# Nanobody mutations against ribosomal protein L29

The surface covered by this nanobody was a largely helical face of 50S ribosomal protein L29 from Bacteroidota, together with the loop at its C-terminal end. It mixed hydrophobic side chains with lysines and accessible backbone. All structures and binding effects described here were predicted by computation, and none was measured.

Target sequence: MTERELRKLEATIRSKMEDIKAQRISLKDSGIGGLMNSLKKVDEALYEKILPEYKKMAASANIFK

Starting nanobody: QLQLVETGGGLVKPGGSLRLSCVVSGFTVEDDTFAWVRQAPGKELEWVSSILVEDDETYYEDSVKGRFTISTDNAKNTLYLQMSSLKPEDTAVYYCARFDFVADRYSYWGQGTQVTVSS

Here is the predicted structure of the unmutated complex.
Amino acid sequence: MTERELRKLEATIRSKMEDIKAQRISLKDSGIGGLMNSLKKVDEALYEKILPEYKKMAASANIFK
Amino acid sequence: QLQLVETGGGLVKPGGSLRLSCVVSGFTVEDDTFAWVRQAPGKELEWVSSILVEDDETYYEDSVKGRFTISTDNAKNTLYLQMSSLKPEDTAVYYCARFDFVADRYSYWGQGTQVTVSS
């Protein structure tokens, strides 16, 4: 994966986290877990950097809304 | 295999207290996100509380905030829900569940424990 492709993946993940926090999309429909898994496979260091924010976002979400 | 087993439900009078337990096996509790979810008779599932165990970050539905406390005992691989100031509207089956970060949903559920708040 190129540097540009990696930055785009990161930007997509961060955009989805903001959309979920703002309730523009639901967590279950976002596909963000799959994107995070893809990031782990290609850049584990960046994955570990984003992971705490992602976990807090997921834990705070009302999964039935 | 991952198992979650809830205990501690029962009949309690309004204003009373109850502590629910969820024993987790096949997995360590300290690396994950867990929730309590309830279902009142004839109603849909309702998220109650969740904990991001690694960071000890807790979250609550507005109607239980200040009355319920989610916690863990990592040595016992157990999740708790301490319920205080119980009201008849808290009557429900209470489930514990573990979040699946790949599927973006709670994929593992216990069998539930009944809580009945009545005079």

Residues are numbered sequentially along each chain, without an antibody numbering scheme. At the start, the binder's framework residues V37, L45, W47 and W109 gathered around target F64. CDR1 and CDR2 met target K55, K56, A59 and S60, while CDR3 reached across to target L27, Y54 and A58. Each mutant was compared with the template, meaning the best design up to that point.

## Y to Q at position 59 and F to H at position 101

With Y to Q at position 59 and F to H at position 101, predicted affinity was far lower. In the template, CDR2 residue Y59 lay against target A59 and S60. CDR3 residue F101 contacted target Y54, K55 and A58, and its backbone formed a hydrogen bond to that tyrosine. The mutant could not be placed reliably on the target. A more polar ring at position 101 may have suited this patch poorly, but neither mutation was tested alone.

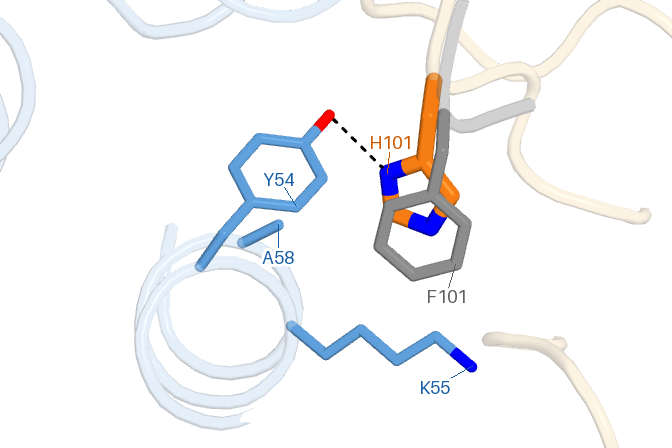
F to H at position 101, with the old side chain in gray, the new one in orange, and target Y54, K55 and A58 in blue. Here and below, any dashes link polar atoms that lie close in one sampled model; the description keeps to bonds found in a majority of the models.

## E to R at position 54

Changing E to R at position 54 left predicted affinity about the same. In CDR2, E54 had formed a salt bridge with target K55, whereas the arginine found no lasting partner. Since even a charge reversal was tolerated, the bridge probably contributed little, as is common for ion pairs exposed to water. The template was kept.

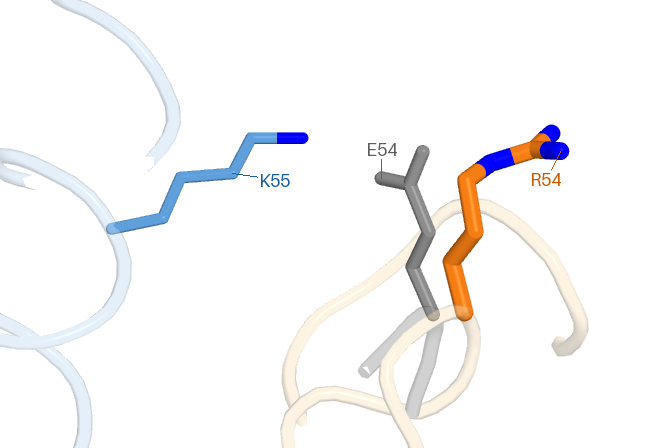
E to R at position 54, shown with target K55.

## L to D at position 52 and Y to I at position 106

The modelled interaction became much weaker with L to D at position 52 and Y to I at position 106. CDR2 residue L52 had rested on target K55 and K56, and CDR3 residue Y106 on target I63. No dependable binding arrangement emerged for the mutant. Lysines offer a nonpolar stem as well as a charged tip, and aspartate may have been a poor partner for those stems, although losing the tyrosine could also have mattered.

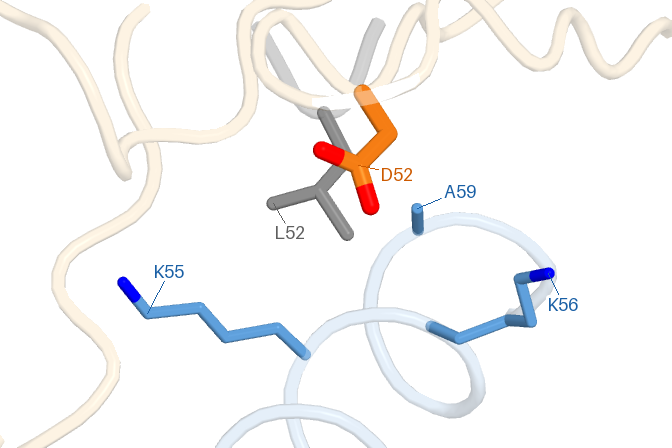
L to D at position 52, shown with target K55, K56 and A59.

## T to V at position 33 and D to G at position 104

Predicted affinity increased with T to V at position 33 and D to G at position 104, and both mutations entered the template. In CDR1, V33 contacted target A59 as the threonine had. In CDR3, D104 had lain against target L27 and I32, with hydrogen bonds to target Y54 and the backbone of I32 and G33. Glycine only grazed this area, while binder S50 gained contact with target A59 and binder F99 with target Y54.

Burying a carboxylate costs hydration energy, which those hydrogen bonds may not have repaid. Valine may also have been a better match for the alanine's methyl group. The gain could not be assigned to either mutation alone.

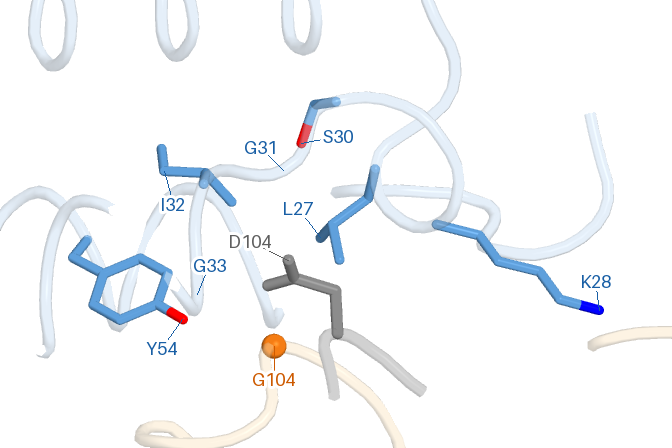
D to G at position 104, shown with target residues including L27, I32, G33 and Y54.

## R to N at position 105

Mutating R to N at position 105 was expected to enhance affinity, and it was carried forward. The CDR3 arginine had made no persistent contact. Asparagine lightly brushed target L27 and K28, and the backbone of binder V102 gained a hydrogen bond to target N37. Removing a long, positive side chain near target K28 plausibly helped the loop settle.

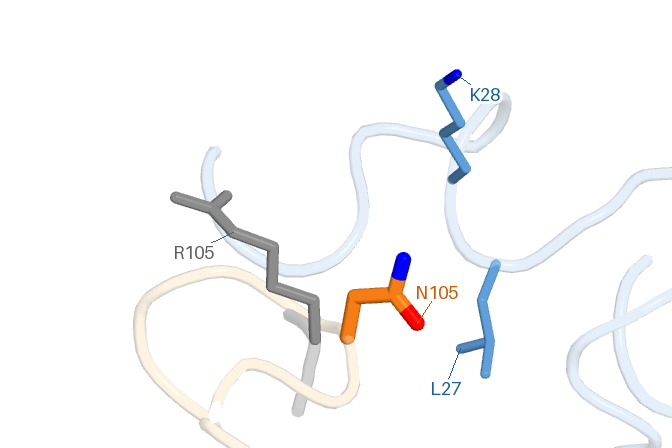
R to N at position 105, shown with target L27 and K28.

## L to W at position 52

The predicted effect of L to W at position 52 was negative, so leucine stayed. Tryptophan kept the contacts with target K55 and K56 and also reached target P52, while binder V33 picked up target A58. These added contacts did not explain the loss, though the large ring may have been awkward to accommodate against the helix.

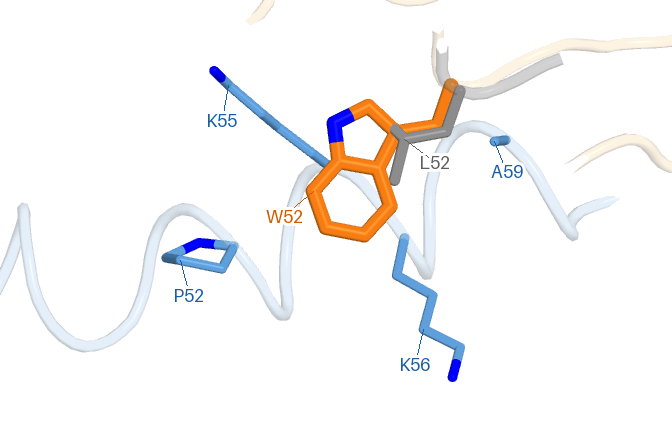
L to W at position 52, shown with target P52, K55, K56 and A59.

## E to W at position 57 and Y to E at position 59

Together, E to W at position 57 and Y to E at position 59 made little difference to predicted affinity, and neither was adopted. Binder E57 only skimmed target K56 in this template, and tryptophan made fuller contact. Glutamate at position 59 kept target S60 but lost A59. Elsewhere, binder V33 met target A58, binder Y106 hydrogen bonded to that alanine's backbone, and binder W109 gained contact with target F64. Gains and losses may have cancelled, or both CDR2 positions may simply have been tolerant.

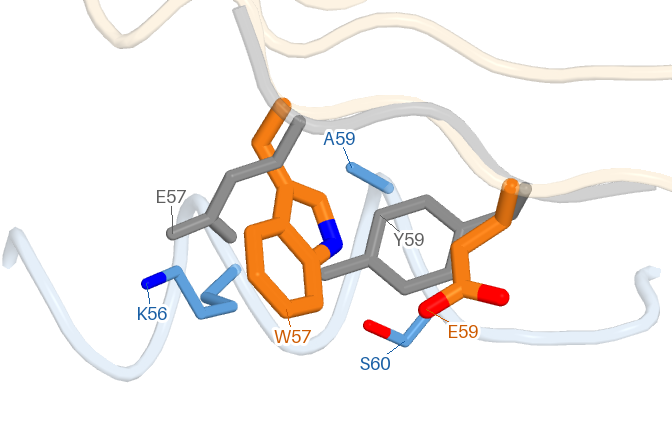
E to W at position 57 and Y to E at position 59, shown with target K56, A59 and S60.

## I to P at position 51 and E to D at position 57

Predicted affinity decreased with I to P at position 51 and E to D at position 57. These CDR2 residues lost their marginal contacts with target A59 and K56, respectively. The hydrogen bond from binder V102 to target N37 also disappeared, although binder V33 and Y106 gained contacts with target A58, and Y106 with target F64. Proline restricts the backbone and lacks an amide hydrogen, so it may have distorted the start of CDR2, but its effect was not isolated.

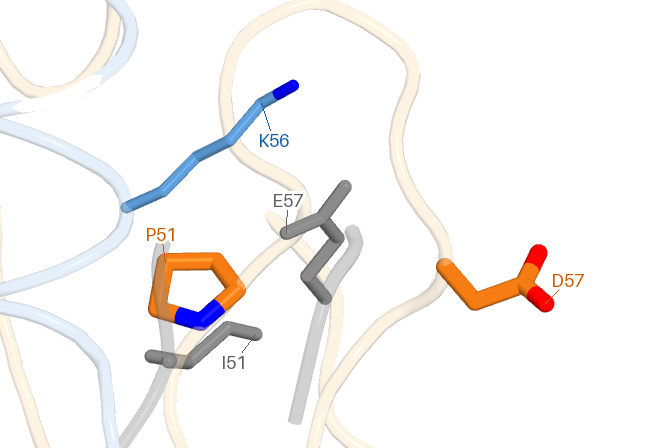
I to P at position 51 and E to D at position 57, shown with target K56.

## F to A at position 99 and N to E at position 105

Combining F to A at position 99 with N to E at position 105 was expected to reduce affinity greatly. In CDR3, F99 had spanned target L27, Y54 and A58, and alanine held none of them. Binder E105 formed a salt bridge with target K28, and the backbone of binder D31 bonded to target K55, while binder V102 lost its bond to target N37. A likely reading was that the new polar contacts could not replace a ring covering a hydrophobic patch.

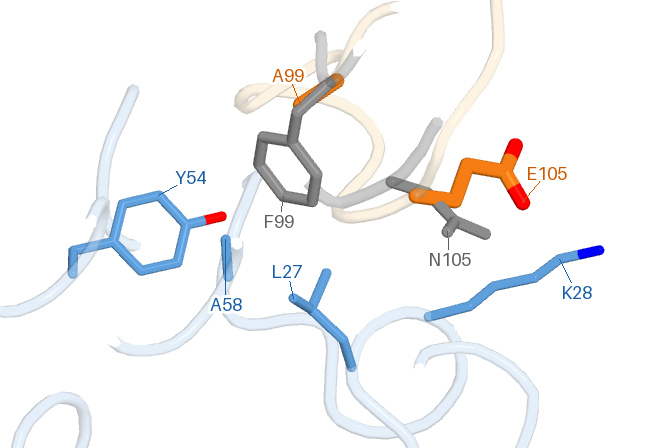
F to A at position 99 and N to E at position 105, shown with target L27, K28, Y54 and A58.

## F to V at position 101 and N to T at position 105

The predicted effect of F to V at position 101 with N to T at position 105 was roughly neutral, leaving the template unchanged. Valine preserved the contacts with target Y54 and K55, including the backbone hydrogen bond, and threonine stayed at the fringe of target L27 and K28. Binder D31 gained a backbone bond to target K55, and binder Y106 engaged target L27 and the backbone of A58. An aromatic ring therefore seemed dispensable at position 101, at least when a nonpolar side chain replaced it.

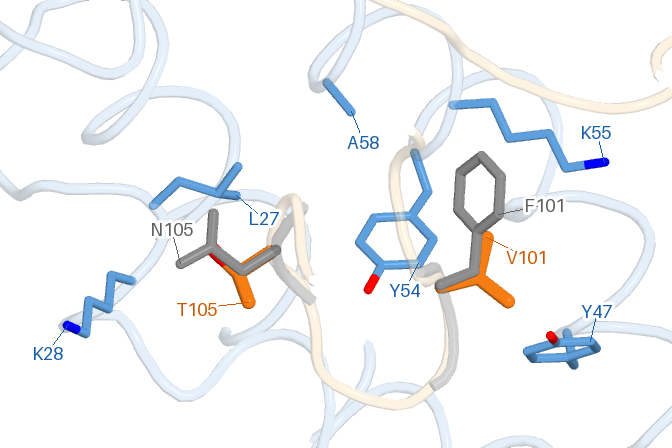
F to V at position 101 and N to T at position 105, shown with target L27, K28, Y47, Y54, K55 and A58.

## E to Y at position 57 and F to M at position 99

With E to Y at position 57 and F to M at position 99, the modelled interaction got weaker. Tyrosine leaned on target K56, but methionine retained only target L27, giving up Y54 and A58. The binder's backbone gained the bond from D31 to target K55 and lost the one from V102 to target N37. Flexible methionine probably covered the patch less well than a flat ring, though the tyrosine's share was unknown.

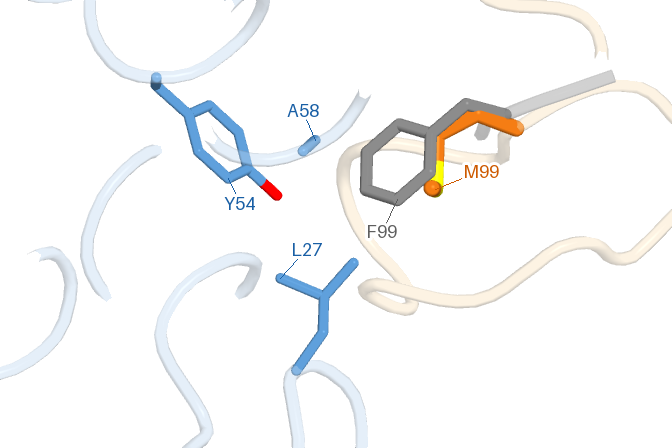
F to M at position 99, shown with target L27, Y54 and A58.

## S to I at position 50 and F to Q at position 99

Predicted affinity was far lower after mutating S to I at position 50 and F to Q at position 99. CDR2 residue S50 had sat against target A59 and hydrogen bonded to its backbone, while binder F99 covered target L27, Y54 and A58. The mutant's placement was too uncertain to assign contacts. Isoleucine added bulk and removed a hydroxyl, and glutamine replaced a hydrophobic ring with a polar amide, so either could have been costly.

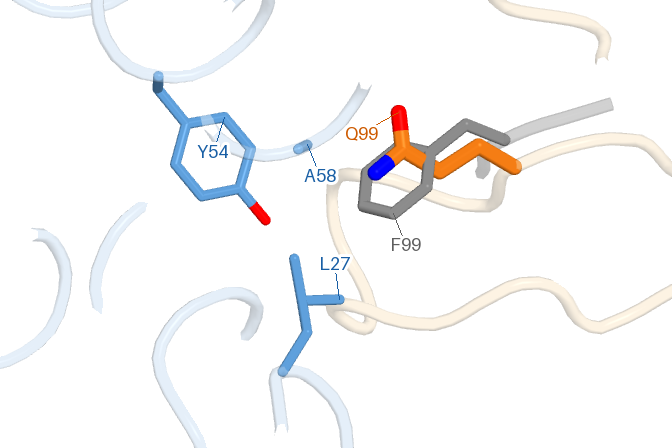
F to Q at position 99, shown with target L27, Y54 and A58.

## E to Y at position 57 and F to V at position 99

Pairing E to Y at position 57 with F to V at position 99 had a strongly negative predicted effect. Tyrosine again met target K56, but valine made no stable contact. Binder V102 lost its bond to target N37, while binder F101 gained target A58 and binder Y106 gained target F64. This mutant differed from the earlier methionine mutant only at position 99, suggesting that valine's shorter reach caused the larger loss.

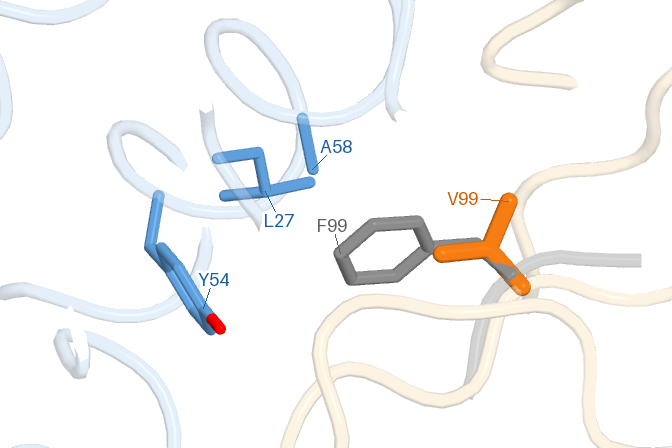
F to V at position 99, shown with target L27, Y54 and A58.

## L to V at position 52 and V to T at position 102

The modelled interaction got stronger with L to V at position 52 and V to T at position 102, and this mutant became the template. Binder V52 kept target K55 but released K56, and binder T102 preserved the backbone hydrogen bond to target N37. Binder V33 gained target A58, binder F101 reached target L51, and binder Y106 bonded to the backbone of target A58. A smaller residue at position 52 may have let neighbouring loops sit closer, although threonine could also have contributed.

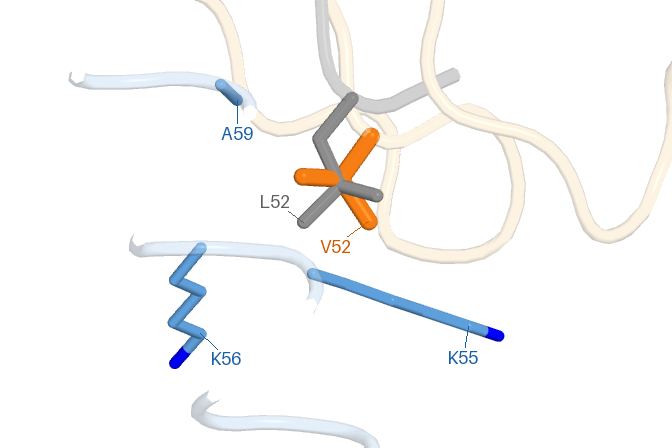
L to V at position 52, shown with target K55, K56 and A59.

## D to S at position 31

Predicted affinity was essentially unchanged by D to S at position 31, and aspartate was retained. Both versions of this CDR1 residue bonded to target K55 through their backbone, which probably explained why the side chain mattered little.

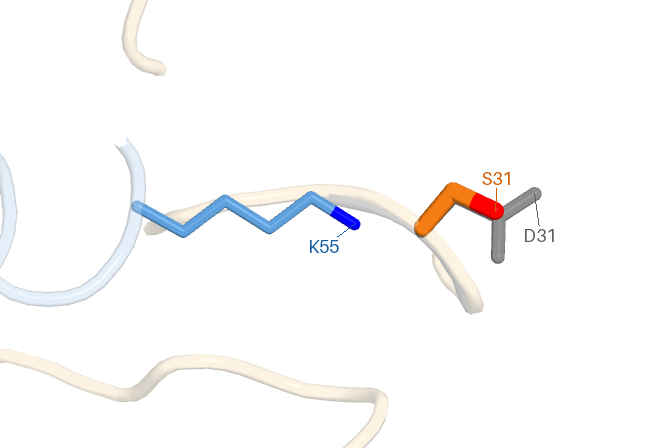
D to S at position 31, shown with target K55.

## Y to W at position 59 and T to D at position 102

The mutant with Y to W at position 59 and T to D at position 102 had about the same predicted affinity as the template and was not adopted. Tryptophan added target K56 to the contacts with A59 and S60, while binder E57 stopped resting against that lysine. Aspartate lost the backbone bond to target N37 and made only glancing contact with target G33, G34 and N37. These changes may have offset one another.

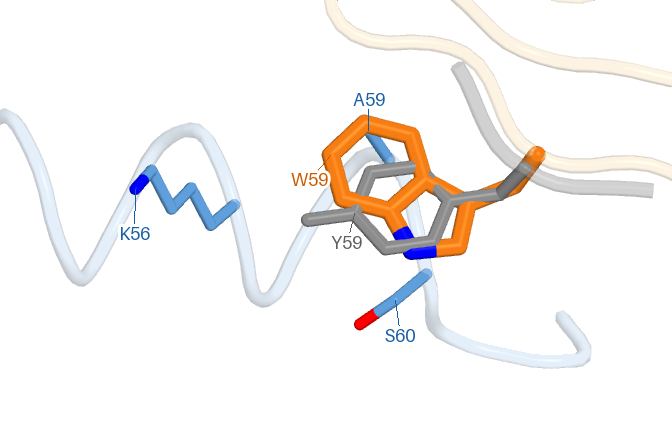
Y to W at position 59, shown with target K56, A59 and S60.

## F to M at position 99 and Y to L at position 106

Predicted affinity decreased sharply with F to M at position 99 and Y to L at position 106. Methionine kept target L27 and A58 but lost Y54. Binder Y106 had contacted target L27 and hydrogen bonded to the backbone of A58, whereas leucine touched target I63 instead. Binder V33, F101 and T102 also lost their respective contacts with target A58, L51 and N37. The two aromatic residues may have jointly positioned CDR3, but their contributions were not separated.

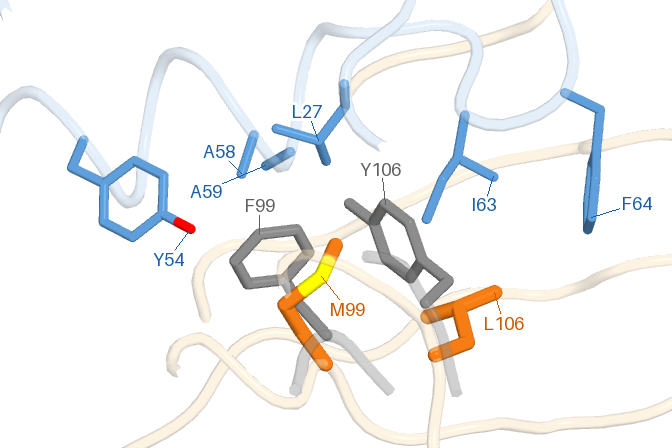
F to M at position 99 and Y to L at position 106, shown with target L27, Y54, A58, A59, I63 and F64.

## The resulting design and the target's preferences

The best design carried T to V at position 33, L to V at position 52, V to T at position 102, D to G at position 104 and R to N at position 105. Its predicted affinity was far higher than that of the starting nanobody, and its interface was modelled with confidence.

Final nanobody: QLQLVETGGGLVKPGGSLRLSCVVSGFTVEDDVFAWVRQAPGKELEWVSSIVVEDDETYYEDSVKGRFTISTDNAKNTLYLQMSSLKPEDTAVYYCARFDFTAGNYSYWGQGTQVTVSS

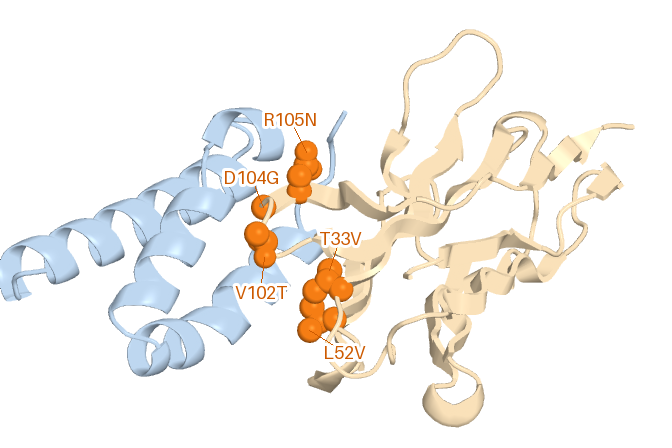
The whole final complex, with the target in pale blue, the binder in pale orange and side chains that differ from the start as orange spheres.

The predictions favored phenylalanine at binder position 99, covering target L27, Y54 and A58, with tyrosine nearby at position 106. Every mutant that replaced either had lower predicted affinity, although each also carried a second mutation. Around this core they favored compact nonpolar residues at positions 33 and 52, phenylalanine or valine at 101, glycine at 104, and a small neutral residue at 105. The best design also kept binder S50 bonded to the backbone of target A59, the backbone of binder T102 bonded to target N37, and framework V37, W47 and W109 around target F64, though these framework residues were never varied.

Binder positions 31, 54, 57 and 59 appeared more permissive, and charge pairing with the target's lysines showed no clear predicted benefit. The predictions argued against tryptophan at position 52 and arginine at 105. Less certainly, because the mutations came in pairs, they disfavored aspartate at 52 or 104, isoleucine at 50, proline at 51 and histidine at 101. Overall, they favored an aromatic centre on the target's hydrophobic patch, surrounded by modest, uncharged side chains that could fit closely against the helices.